Interviewer: The target is a profilin superfamily protein from *Hexamita inflata*, and the binder is a nanobody.
Target: MISTGYAIMTIEEQKCNILTQNNIKFDEQNLLKLLVTREQAITIGMKINDQRYEVYQYEKKDGELQIQGRTQSMESGFAVVVIDKHLAITYYDYPLLAPSCIKWVKEQLIQVMKK
Starting nanobody, numbered straight through from its first residue: QVQLQESGGGLVQAGGSLRLSCAASERSSSTKIMGWFRQAPGREREFLAQINIILGLTYYAESVKDRTTISRDNAKNTVYLEMNNLNADDTGIYFCAASNEWDQLDPDDVNYWGQGTQVTVSS

The two are predicted to dock like this:
Amino acid sequence: MISTGYAIMTIEEQKCNILTQNNIKFDEQNLLKLLVTREQAITIGMKINDQRYEVYQYEKKDGELQIQGRTQSMESGFAVVVIDKHLAITYYDYPLLAPSCIKWVKEQLIQVMKK
Amino acid sequence: QVQLQESGGGLVQAGGSLRLSCAASERSSSTKIMGWFRQAPGREREFLAQINIILGLTYYAESVKDRTTISRDNAKNTVYLEMNNLNADDTGIYFCAASNEWDQLDPDDVNYWGQGTQVTVSS
């Protein structure tokens, strides 16, 4: 495992259906609002384990959505990856870096989708 | 190519309600967002509501959110707009739109438009 914590879920009818959850606590309504628009995601940010993350990246390509953020201190980051109805969320504390953690959690997401 | 066909327009009395439908000619794996705009005479198109057809997430224009509902029926490839308590300012052409992007519908970046359906509100 190459992240501090993560969760994998499906989203159906505006509800999160958690499939896997490891060392992460978050508000599902906060997460759903991140997915509505880029402007809303940047405005509201994300709270994970009582820490506030600001969104700095919102990428849309090839039918995937990827959101990245970090704490003001830059000692922790988070990412969300959405493929079809499947979503992975992860956070990573220093010295873990975003590219490695995002790659790892996306691989976990794809494995769940293959089943 | 997806084609969008609106229906349900016509004459409605003030205080009444409308229910519009937008049927897509086929399910496109690329389409993420569907929604509605309207255009009153002499005005630019105004965003009303959208739904993420993958996740079911809805988003509404502030000016109409208290009386408007967008919904979908995946089996029919159809999106619906309900609006209550209509008044004369609701008169116009209502357009369905679809986008392949995850973000808010932008009239300059919509992938597909319907032909529009006229709604006329009378007293």
């Amino acid at each position: 495992m190459i992240s501090t914590g993560y969760a994998i879920m499906t989203i159906e009818e505006q509800k999160c259906n958690i499939l896997t959850q490891n060392n992460i606590k978050f508000d599902e309504q906060n997460l759903l609002k991140l997915l509505v628009t880029r402007e809303q995601a940047i405005t509201i940010g994300m709270k994970i384990n009582d820490q506030r993350y600001e969104v700095y990246q919102y990428e849309k390509k090839d039918g995937e959505l990827q959101i990245q953020g970090r704490t003001q201190s830059m000692e922790s980051g988070f990412a969300v990856v959405v493929i079809d109805k499947h979503l992975a969320i992860t956070y990573y504390d220093y010295p873990l870096l975003a590219p490695s953690c995002i790659k790892w959690v996306k691989e976990q997401l794809i494995q769940v989708m293959k089943k | 190519q997806v084609q969008l066909q609106e229906s349900g327009g016509g004459l409605v009395q003030a205080g009444g309600s409308l229910r519009l439908s937008c049927a897509a000619s086929e399910r496109s794996s690329s389409t993420k967002i569907m929604g509605w705009f309207r255009q009153a005479p002499g005005r630019e198109r105004e965003f009303l509501a959208q739904i993420n057809i993958i996740l079911g997430l809805t988003y509404y224009a502030e000016s109409v959110k208290d009386r408007t509902t967008i919904s979908r029926d995946n089996a029919k490839n159809t999106v619906y707009l309900e609006m209550n308590n209509l008044n004369a300012d609701d008169t116009g052409i209502y357009f369905c739109a679809a986008s392949n992007e995850w973000d808010q519908l932008d009239p300059d970046d919509v992938n597909y438009w319907g032909q529009g359906t006229q709604v006329t509100v009378s007293s």
Every structure and binding outcome we discuss is a computer estimate drawn from predicted interfaces; none has been measured. The starting design is the first parent, and the first candidate carries Leu55Val + Leu57Phe + Trp102Ile. Is it predicted to bind worse than the parent?

Designer: Yes, much worse, so the parent stays as it is. In the parent, Leu55 in the CDR2 loop packs against the target's Ile11, Leu35 and Lys85, and its backbone hydrogen-bonds with that of Gln14. Leu57, also in CDR2, lies on Gln14, Leu32 and Leu35. Trp102 in CDR3 covers Lys60, Leu65 and Val82, and its side chain hydrogen-bonds to the backbone of Gly63. The model can't place the candidate reliably, so there are no new contacts to compare. One plausible factor is that isoleucine lacks tryptophan's broad aromatic ring and its ability to hydrogen-bond, but the three replacements aren't separated.

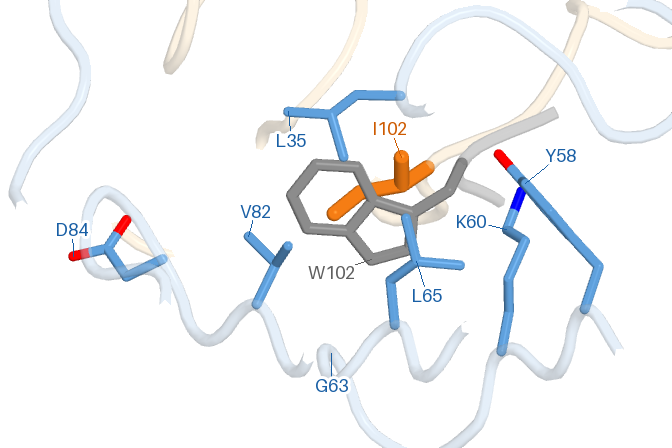
Trp102Ile near target residues Tyr58, Lys60, Gly63, Leu65 and Val82, with the old side chain gray, the new one orange and the target's residues blue. In every panel, a dashed line is a polar contact in that particular model; the text goes by what most predictions agree on, which may be fewer bonds.

Interviewer: Next is Thr31Ile + Leu57Tyr. Should that pair go into the affinity-maturation round?

Designer: Yes; it is predicted to improve binding, and both replacements join the parent. Residue 31, in CDR1, has no steady contact with the target before or after. Tyr57 still covers Gln14 and Leu32, gives up Leu35, and adds Lys33, Val36 and a hydrogen bond with Gln29. Tyrosine suits this mixed patch, I infer, because it is both aromatic and polar. Elsewhere, the binder's Glu101 now hydrogen-bonds to the backbone of Asp62 and Gly63, while Gly56 loses its backbone bond to Gln14. The gain belongs to the pair, since neither replacement is tested alone.

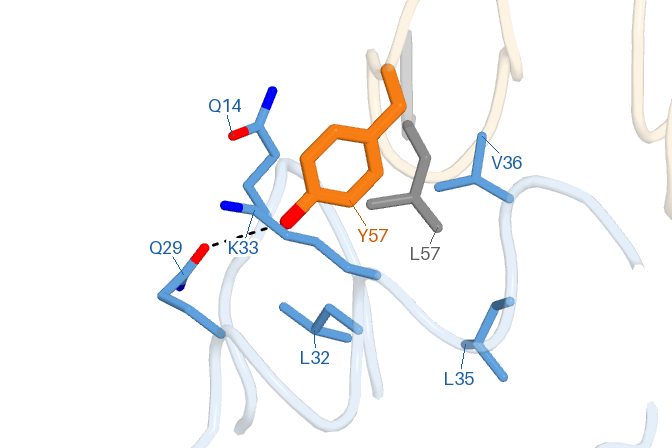
Leu57Tyr with target residues Gln14, Gln29, Leu32, Lys33, Leu35 and Val36.

Interviewer: Now two neighbours in CDR3: Asn100Asp + Glu101Ser. Is the effect on predicted affinity positive, negative or null?

Designer: Negative, and strongly so. The parent is unchanged. Asn100 only grazes Gly63, whereas the Glu101 side chain hydrogen-bonds to the backbone of Asp62 and Gly63. Serine is shorter and uncharged, so it may fail to replace those bonds. That is only an inference, because the candidate has no dependable modelled pose and the replacements arrive together.

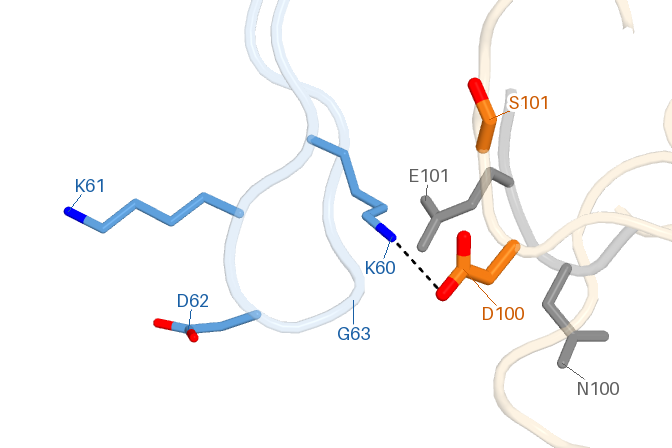
Asn100Asp and Glu101Ser beside target residues Lys60, Lys61, Asp62 and Gly63.

Interviewer: Back to CDR2, with Leu55Phe + Tyr57Leu. Is this likely to be harmful to binding?

Designer: No, it is likely neutral: the prediction is about level with the parent, which keeps Leu55 and Tyr57. Phe55 stays on Ile11 and Leu35, keeps the backbone bond with Gln14, and also reaches Val82 and Lys85. Leu57 rests on Gln14, Leu32, Leu35 and Val36 but loses tyrosine's hydrogen bond with Gln29. Glu101's bonds to the backbone of Asp62 and Gly63 disappear too. The larger ring at 55 may offset some of those losses.

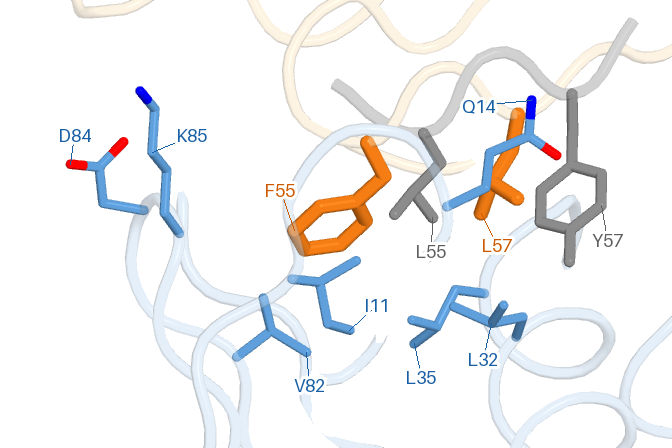
Leu55Phe and Tyr57Leu among target residues Ile11, Gln14, Leu32, Leu35, Val82, Asp84 and Lys85.

Interviewer: The following candidate has Tyr57Asn + Asn111Asp. How would you characterise the impact on the bound state?

Designer: It is predicted to be strongly destabilised, so the parent stands. Asn57 still touches Gln14 and Val36 but loses Leu32, Lys33 and the hydrogen bond with Gln29, as expected of a smaller side chain without a ring. Glu101 again loses its bonds to the backbone of Asp62 and Gly63. Residue 111, in CDR3, makes no steady contact either way, so the contacts can't tell us how much Asp111 contributes.

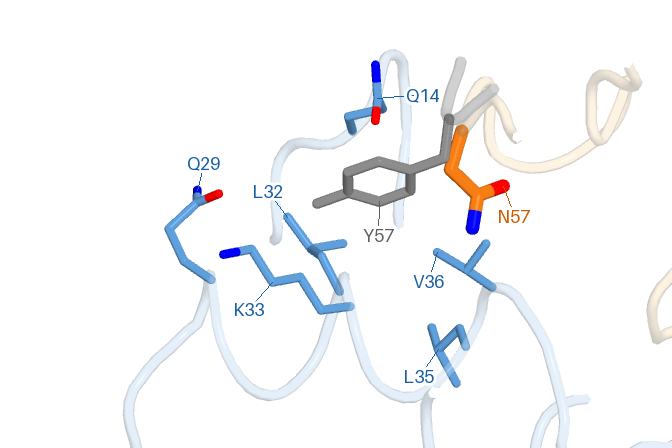
Tyr57Asn with target residues Gln14, Gln29, Leu32, Lys33, Leu35 and Val36.

Interviewer: Then Ile54Leu + Tyr57Leu + Asp103Asn. Affinity-enhancing, affinity-reducing or affinity-neutral?

Designer: Affinity-reducing, by a wide predicted margin, and nothing is carried forward. Ile54's backbone bonds with that of Glu13. Asp103 in CDR3 forms a salt bridge with Lys60, and its side chain hydrogen-bonds to the backbone of Arg38. Asparagine has no negative charge, so it can't keep that salt bridge. Leu57 has just appeared in a candidate level with the parent, which makes it a weaker suspect, though the model gives no trustworthy pose to settle the matter.

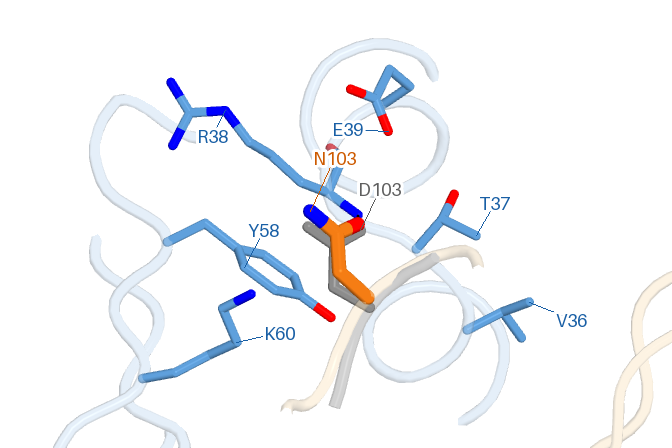
Asp103Asn near target residues Val36, Thr37, Arg38, Glu39, Tyr58 and Lys60.

Interviewer: Another triple: Ile54Gly + Leu55Lys + Gln104His. Is it predicted to be worse than the parent?

Designer: Yes, far worse, and the parent holds. Leu55 sits on Ile11 and Leu35, a greasy spot where lysine's positive charge is probably unwelcome. Gln104, in CDR3, makes only light contact with Val36, Thr37 and Lys60. With no reliable placement for the candidate, the separate effects of Gly54, Lys55 and His104 stay unknown.

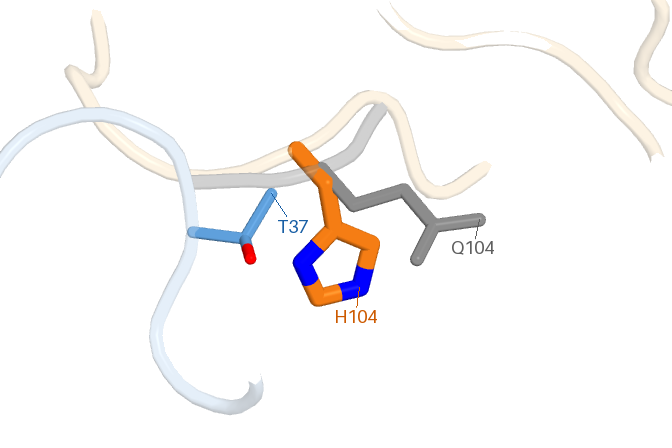
Gln104His, laid onto the earlier design's pose, beside the target's Thr37.

Interviewer: Here Tyr57Asn returns with a different partner, Asn100Asp. Should this pair go into the maturation round?

Designer: Yes; it is predicted to strengthen binding, and Asn57 and Asp100 enter the parent. Asp100 forms a salt bridge with Lys60, where Asn100 merely brushed Gly63. The likely reason is simple charge: a negative side chain meets a positive one. Asn57 hydrogen-bonds to the backbone of Leu35 and rests on Val36, and Gly56 regains its backbone bond to Gln14. Both replacements have already appeared in losing candidates with other partners, so neither can be judged apart from its company.

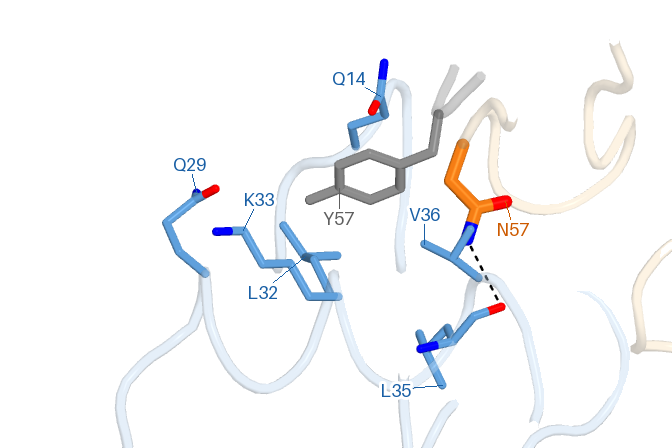
Tyr57Asn with target residues Gln14, Gln29, Leu32, Lys33, Leu35 and Val36.

Interviewer: From that parent, Tyr59Arg + Asp103Ser. Is the predicted effect positive, negative or null?

Designer: Negative, by a large margin, so Tyr59 and Asp103 remain. Tyr59 in CDR2 lies on Val36 and Thr37, while the Asp103 side chain packs on Arg38 and hydrogen-bonds to its backbone. Arginine gives up the aromatic ring beside Val36, and serine gives up a negative charge beside Arg38. Either could hurt, but the candidate's pose is too uncertain to show which does.

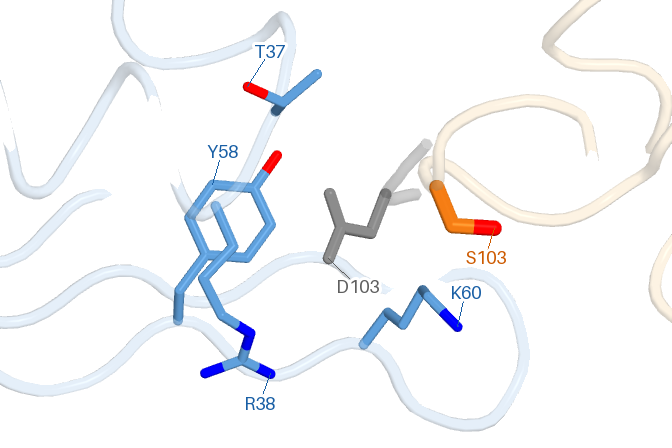
Asp103Ser near target residues Thr37, Arg38, Tyr58 and Lys60.

Interviewer: Lys32Asn + Ile54Pro comes next. Is it likely to be harmful?

Designer: No, it is likely neutral; the predicted result is close to the parent's, and the parent keeps Lys32 and Ile54. Lys32 in CDR1 uses its side chain to hydrogen-bond to the backbone of Gly63, and Asn32 only skims that residue. Pro54 keeps Asp84 but drops Lys85, which Leu55 picks up instead. That shift may help explain why so little changes.

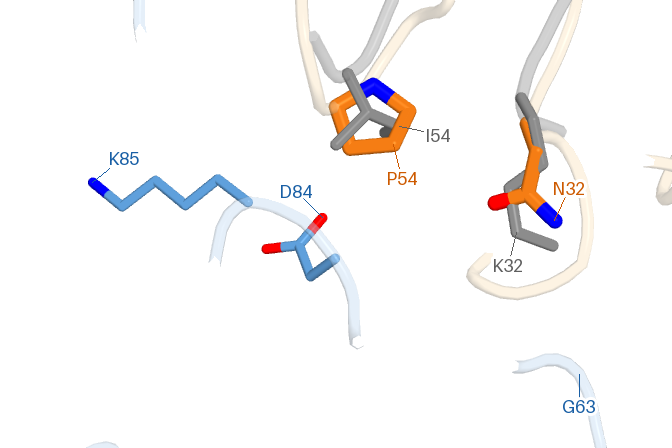
Lys32Asn and Ile54Pro beside target residues Gly63, Asp84 and Lys85.

Interviewer: Now Tyr59Ala + Glu101Trp + Asp103Thr. What happens to the bound state?

Designer: It is predicted to be heavily destabilised, and the parent is untouched. Glu101 now forms a salt bridge with Lys60, and Asp103 still bonds to the backbone of Arg38. Tryptophan and threonine are both uncharged, so this candidate removes two negative charges from a positively charged part of the target, a likely cost. Alanine also strips the ring from position 59. No confident pose emerges to divide the blame.

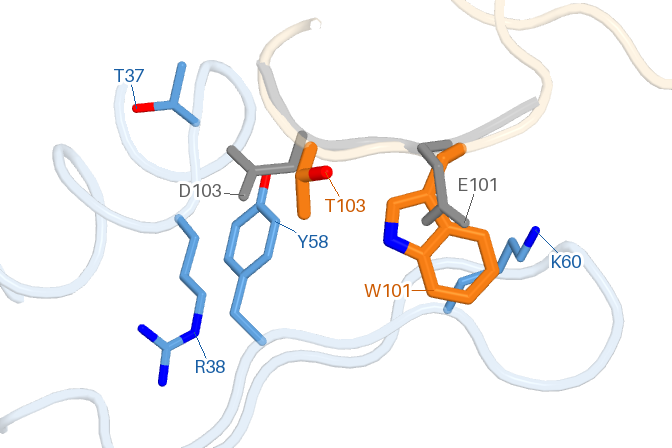
Glu101Trp and Asp103Thr, laid onto the earlier design's pose, with target residues Thr37, Arg38, Tyr58 and Lys60.

Interviewer: How would you categorise Ile54Leu + Asn57Glu: enhancing, reducing or neutral?

Designer: Affinity-reducing, with a large predicted drop, so Ile54 and Asn57 stay. Ile54 packs on Asp84 and Lys85; Asn57 hydrogen-bonds to the backbone of Leu35 and touches Val36. Glutamate brings a negative charge to a spot beside nonpolar Val36, which may be unfavourable. Still, the modelled pose is unreliable, and the old contacts don't explain why so mild a change as isoleucine to leucine would matter.

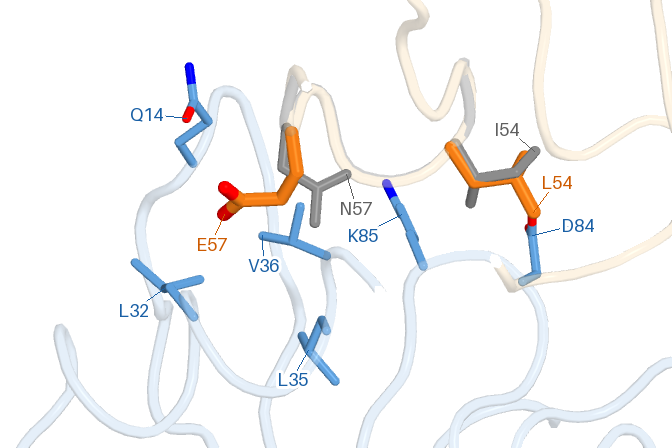
Ile54Leu and Asn57Glu, laid onto the earlier design's pose, among target residues Gln14, Leu32, Leu35, Val36, Asp84 and Lys85.

Interviewer: Staying in CDR2, Ile54Lys + Tyr59Gln. Worse than the parent?

Designer: Yes, predicted to be far worse, with no change to the parent. Glutamine lacks the aromatic surface that Tyr59 lays on Val36 and Thr37, which may be part of the problem. Lys54 would sit near both Asp84 and Lys85, so its charge could cut either way. The model finds no firm placement to decide it.

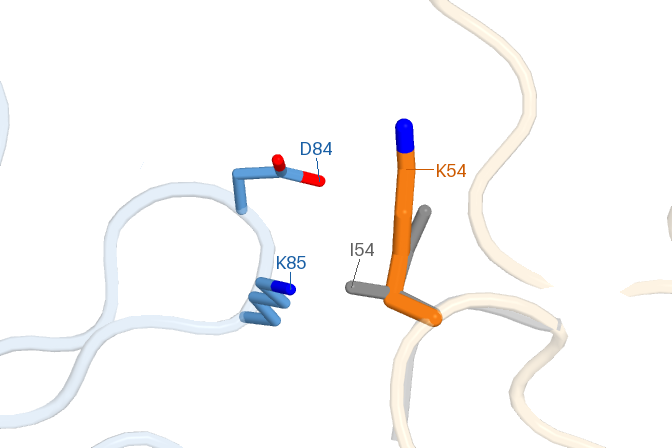
Ile54Lys, laid onto the earlier design's pose, beside target residues Asp84 and Lys85.

Interviewer: And Gly56Asn + Gln104Val: should it go into the next round?

Designer: No; it is predicted to undermine binding severely, and the parent remains. Gly56's backbone hydrogen-bonds to Gln14. Asn56 loses that bond and only lightly meets Glu13 and Gln14, perhaps because a side chain now occupies space that glycine leaves open. Val104 has no steady contact. Across CDR3, Asp100 loses its salt bridge with Lys60, Trp102 its backbone bond to Tyr58, and Asp103 its bond to the backbone of Arg38.

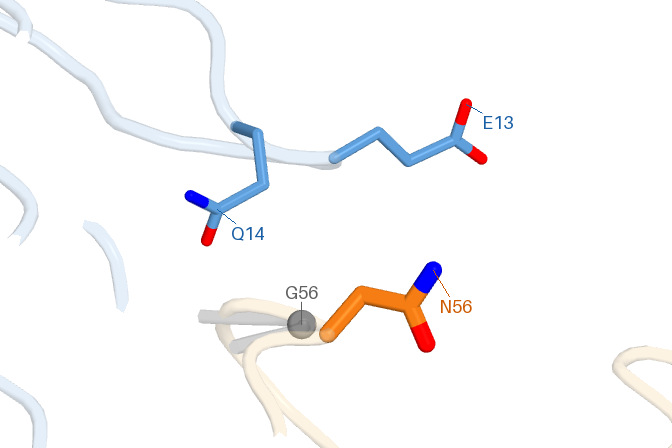
Gly56Asn with target residues Glu13 and Gln14.

Interviewer: Next, Tyr59Phe + Gln104Arg + Asp108Asn. Positive, negative or null?

Designer: Positive, by prediction, and all three replacements join the parent. The contacts explain little of it. Phe59 stays on Val36 and Thr37 without tyrosine's hydroxyl, so the ring seems to be enough there. Arg104 still only brushes Thr37 and now Glu39, whose opposite charge may suit it. Residue 108, in CDR3, has no steady contact in either version. The credit stays with the group.

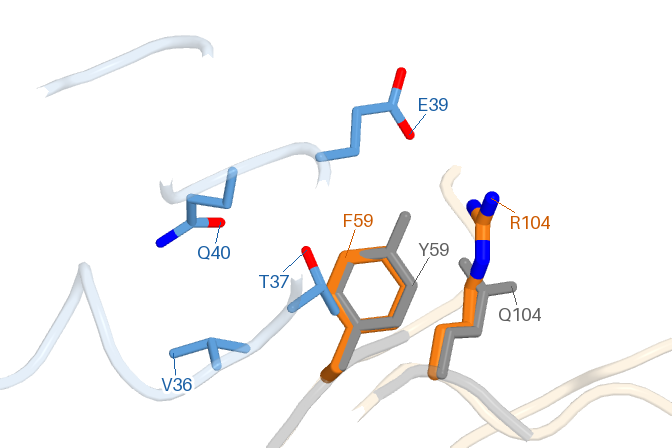
Tyr59Phe and Gln104Arg near target residues Val36, Thr37, Glu39 and Gln40.

Interviewer: On that parent, Glu101Tyr + Asp103Gln. Likely harmful?

Designer: Yes, likely very harmful according to the prediction, so both acids stay. Glu101 is salt-bridged to Lys60, and Asp103 hydrogen-bonds to the backbone of Arg38. Neither tyrosine nor glutamine carries a negative charge, which probably weakens the match to this basic patch. The candidate itself has no dependable pose.

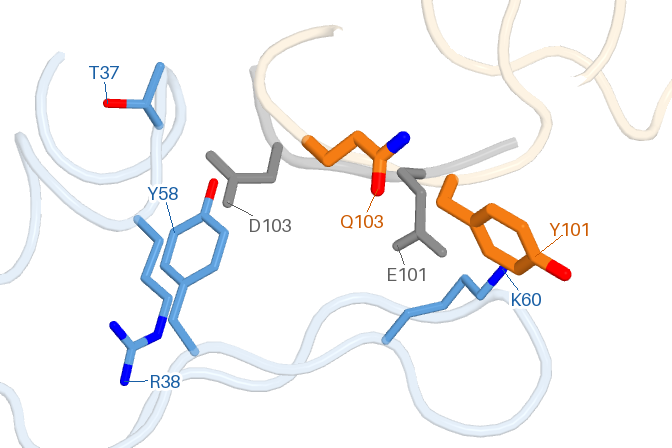
Glu101Tyr and Asp103Gln, laid onto the earlier design's pose, with target residues Thr37, Arg38, Tyr58 and Lys60.

Interviewer: What about Asp103Leu + Arg104His and the bound state?

Designer: The bound state is predicted to be strongly destabilised, and the parent is kept. Leucine's nonpolar side chain can't make Asp103's hydrogen bond to the backbone of Arg38, a likely cause. Arg104 touches Thr37 and Glu39 only lightly, so its loss looks less telling, although the uncertain pose leaves that open.

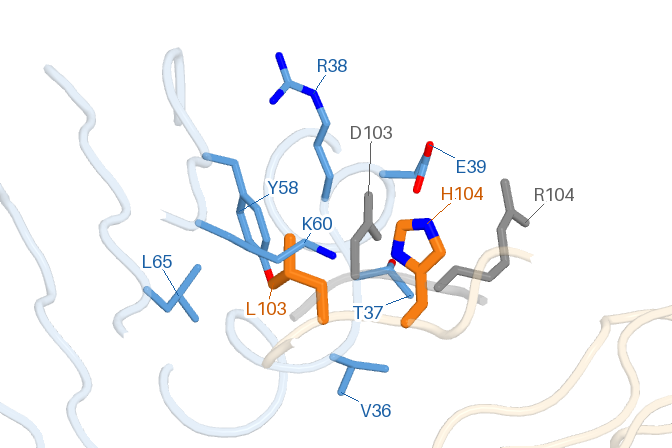
Asp103Leu and Arg104His among target residues Val36, Thr37, Arg38, Glu39, Tyr58, Lys60 and Leu65.

Interviewer: Then Phe59Tyr + Asp100Arg. Enhancing, reducing or neutral?

Designer: Affinity-reducing, and the predicted loss is large; the parent keeps Phe59 and Asp100. Tyr59 holds the same Val36 and Thr37 contacts as Phe59. Arg100, however, trades the salt bridge with Lys60 for a light touch on Gly63. Placing a positive charge near Lys60 is probably the greater harm, especially as Tyr59 served in earlier parents.

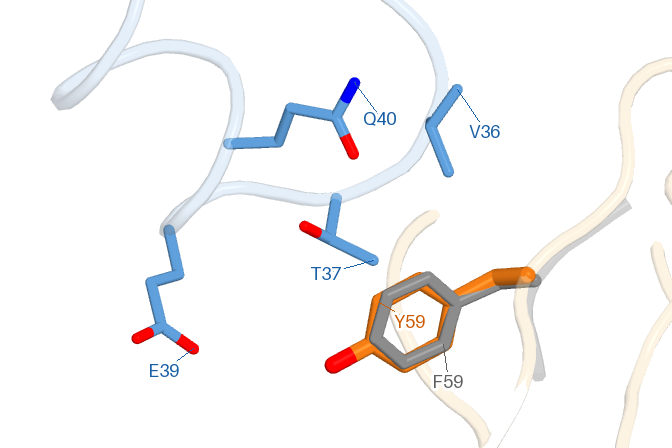
Phe59Tyr beside target residues Val36, Thr37, Glu39 and Gln40.

Interviewer: Which design finishes as the best?

Designer: The parent that gained Phe59, Arg104 and Asn108. Relative to the start it carries Thr31Ile + Leu57Asn + Tyr59Phe + Asn100Asp + Gln104Arg + Asp108Asn, and it is predicted to bind far better.
Final nanobody: QVQLQESGGGLVQAGGSLRLSCAASERSSSIKIMGWFRQAPGREREFLAQINIILGNTFYAESVKDRTTISRDNAKNTVYLEMNNLNADDTGIYFCAASDEWDRLDPNDVNYWGQGTQVTVSS

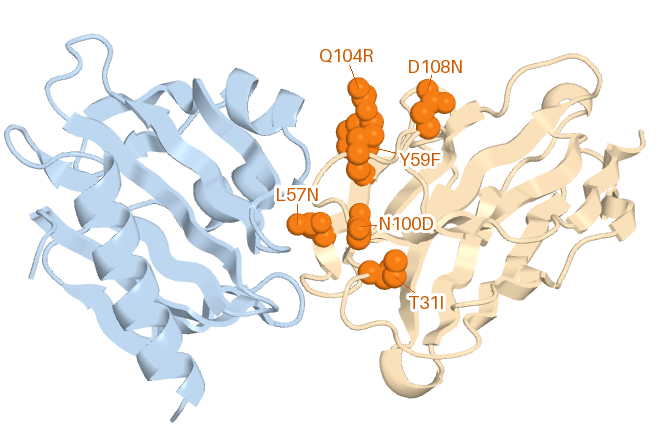
The whole final complex, with the target pale blue, the binder pale orange, and the side chains that differ from the start shown as orange spheres.

Interviewer: So what does this target want from a binder?

Designer: The predictions favor acids in CDR3 facing the target's Lys60 and Arg38. Asp100 and Glu101 both salt-bridge to Lys60, and Asp103 bonds to the backbone of Arg38. Every candidate that replaces Glu101 or Asp103 falls far behind, though always with other replacements aboard. Arginine at 100 also looks like one to avoid.

Between those acids, keep Trp102, which covers Lys60, Glu64, Leu65 and Val82 and bonds to Gly63. Its one replacement, isoleucine, fails in company.

In CDR2, position 55 wants a nonpolar side chain against Ile11 and Leu35: leucine works and phenylalanine is tolerated, while valine and lysine appear only in losing groups. Position 59 wants an aromatic ring on Val36 and Thr37; arginine, alanine and glutamine all sit in poor candidates. Gly56 is best left alone, given its backbone bond to Gln14.

Other positions are less clear-cut. Position 57 accepts leucine, tyrosine or asparagine, depending on its partners, whereas phenylalanine and glutamate appear only in failures. At 54, isoleucine is the safe choice and proline passes once, but leucine, glycine and lysine come only with large losses. Lys32 seems replaceable, at least alongside Pro54. Arg104 belongs to the best design, yet its contacts are too light to explain why.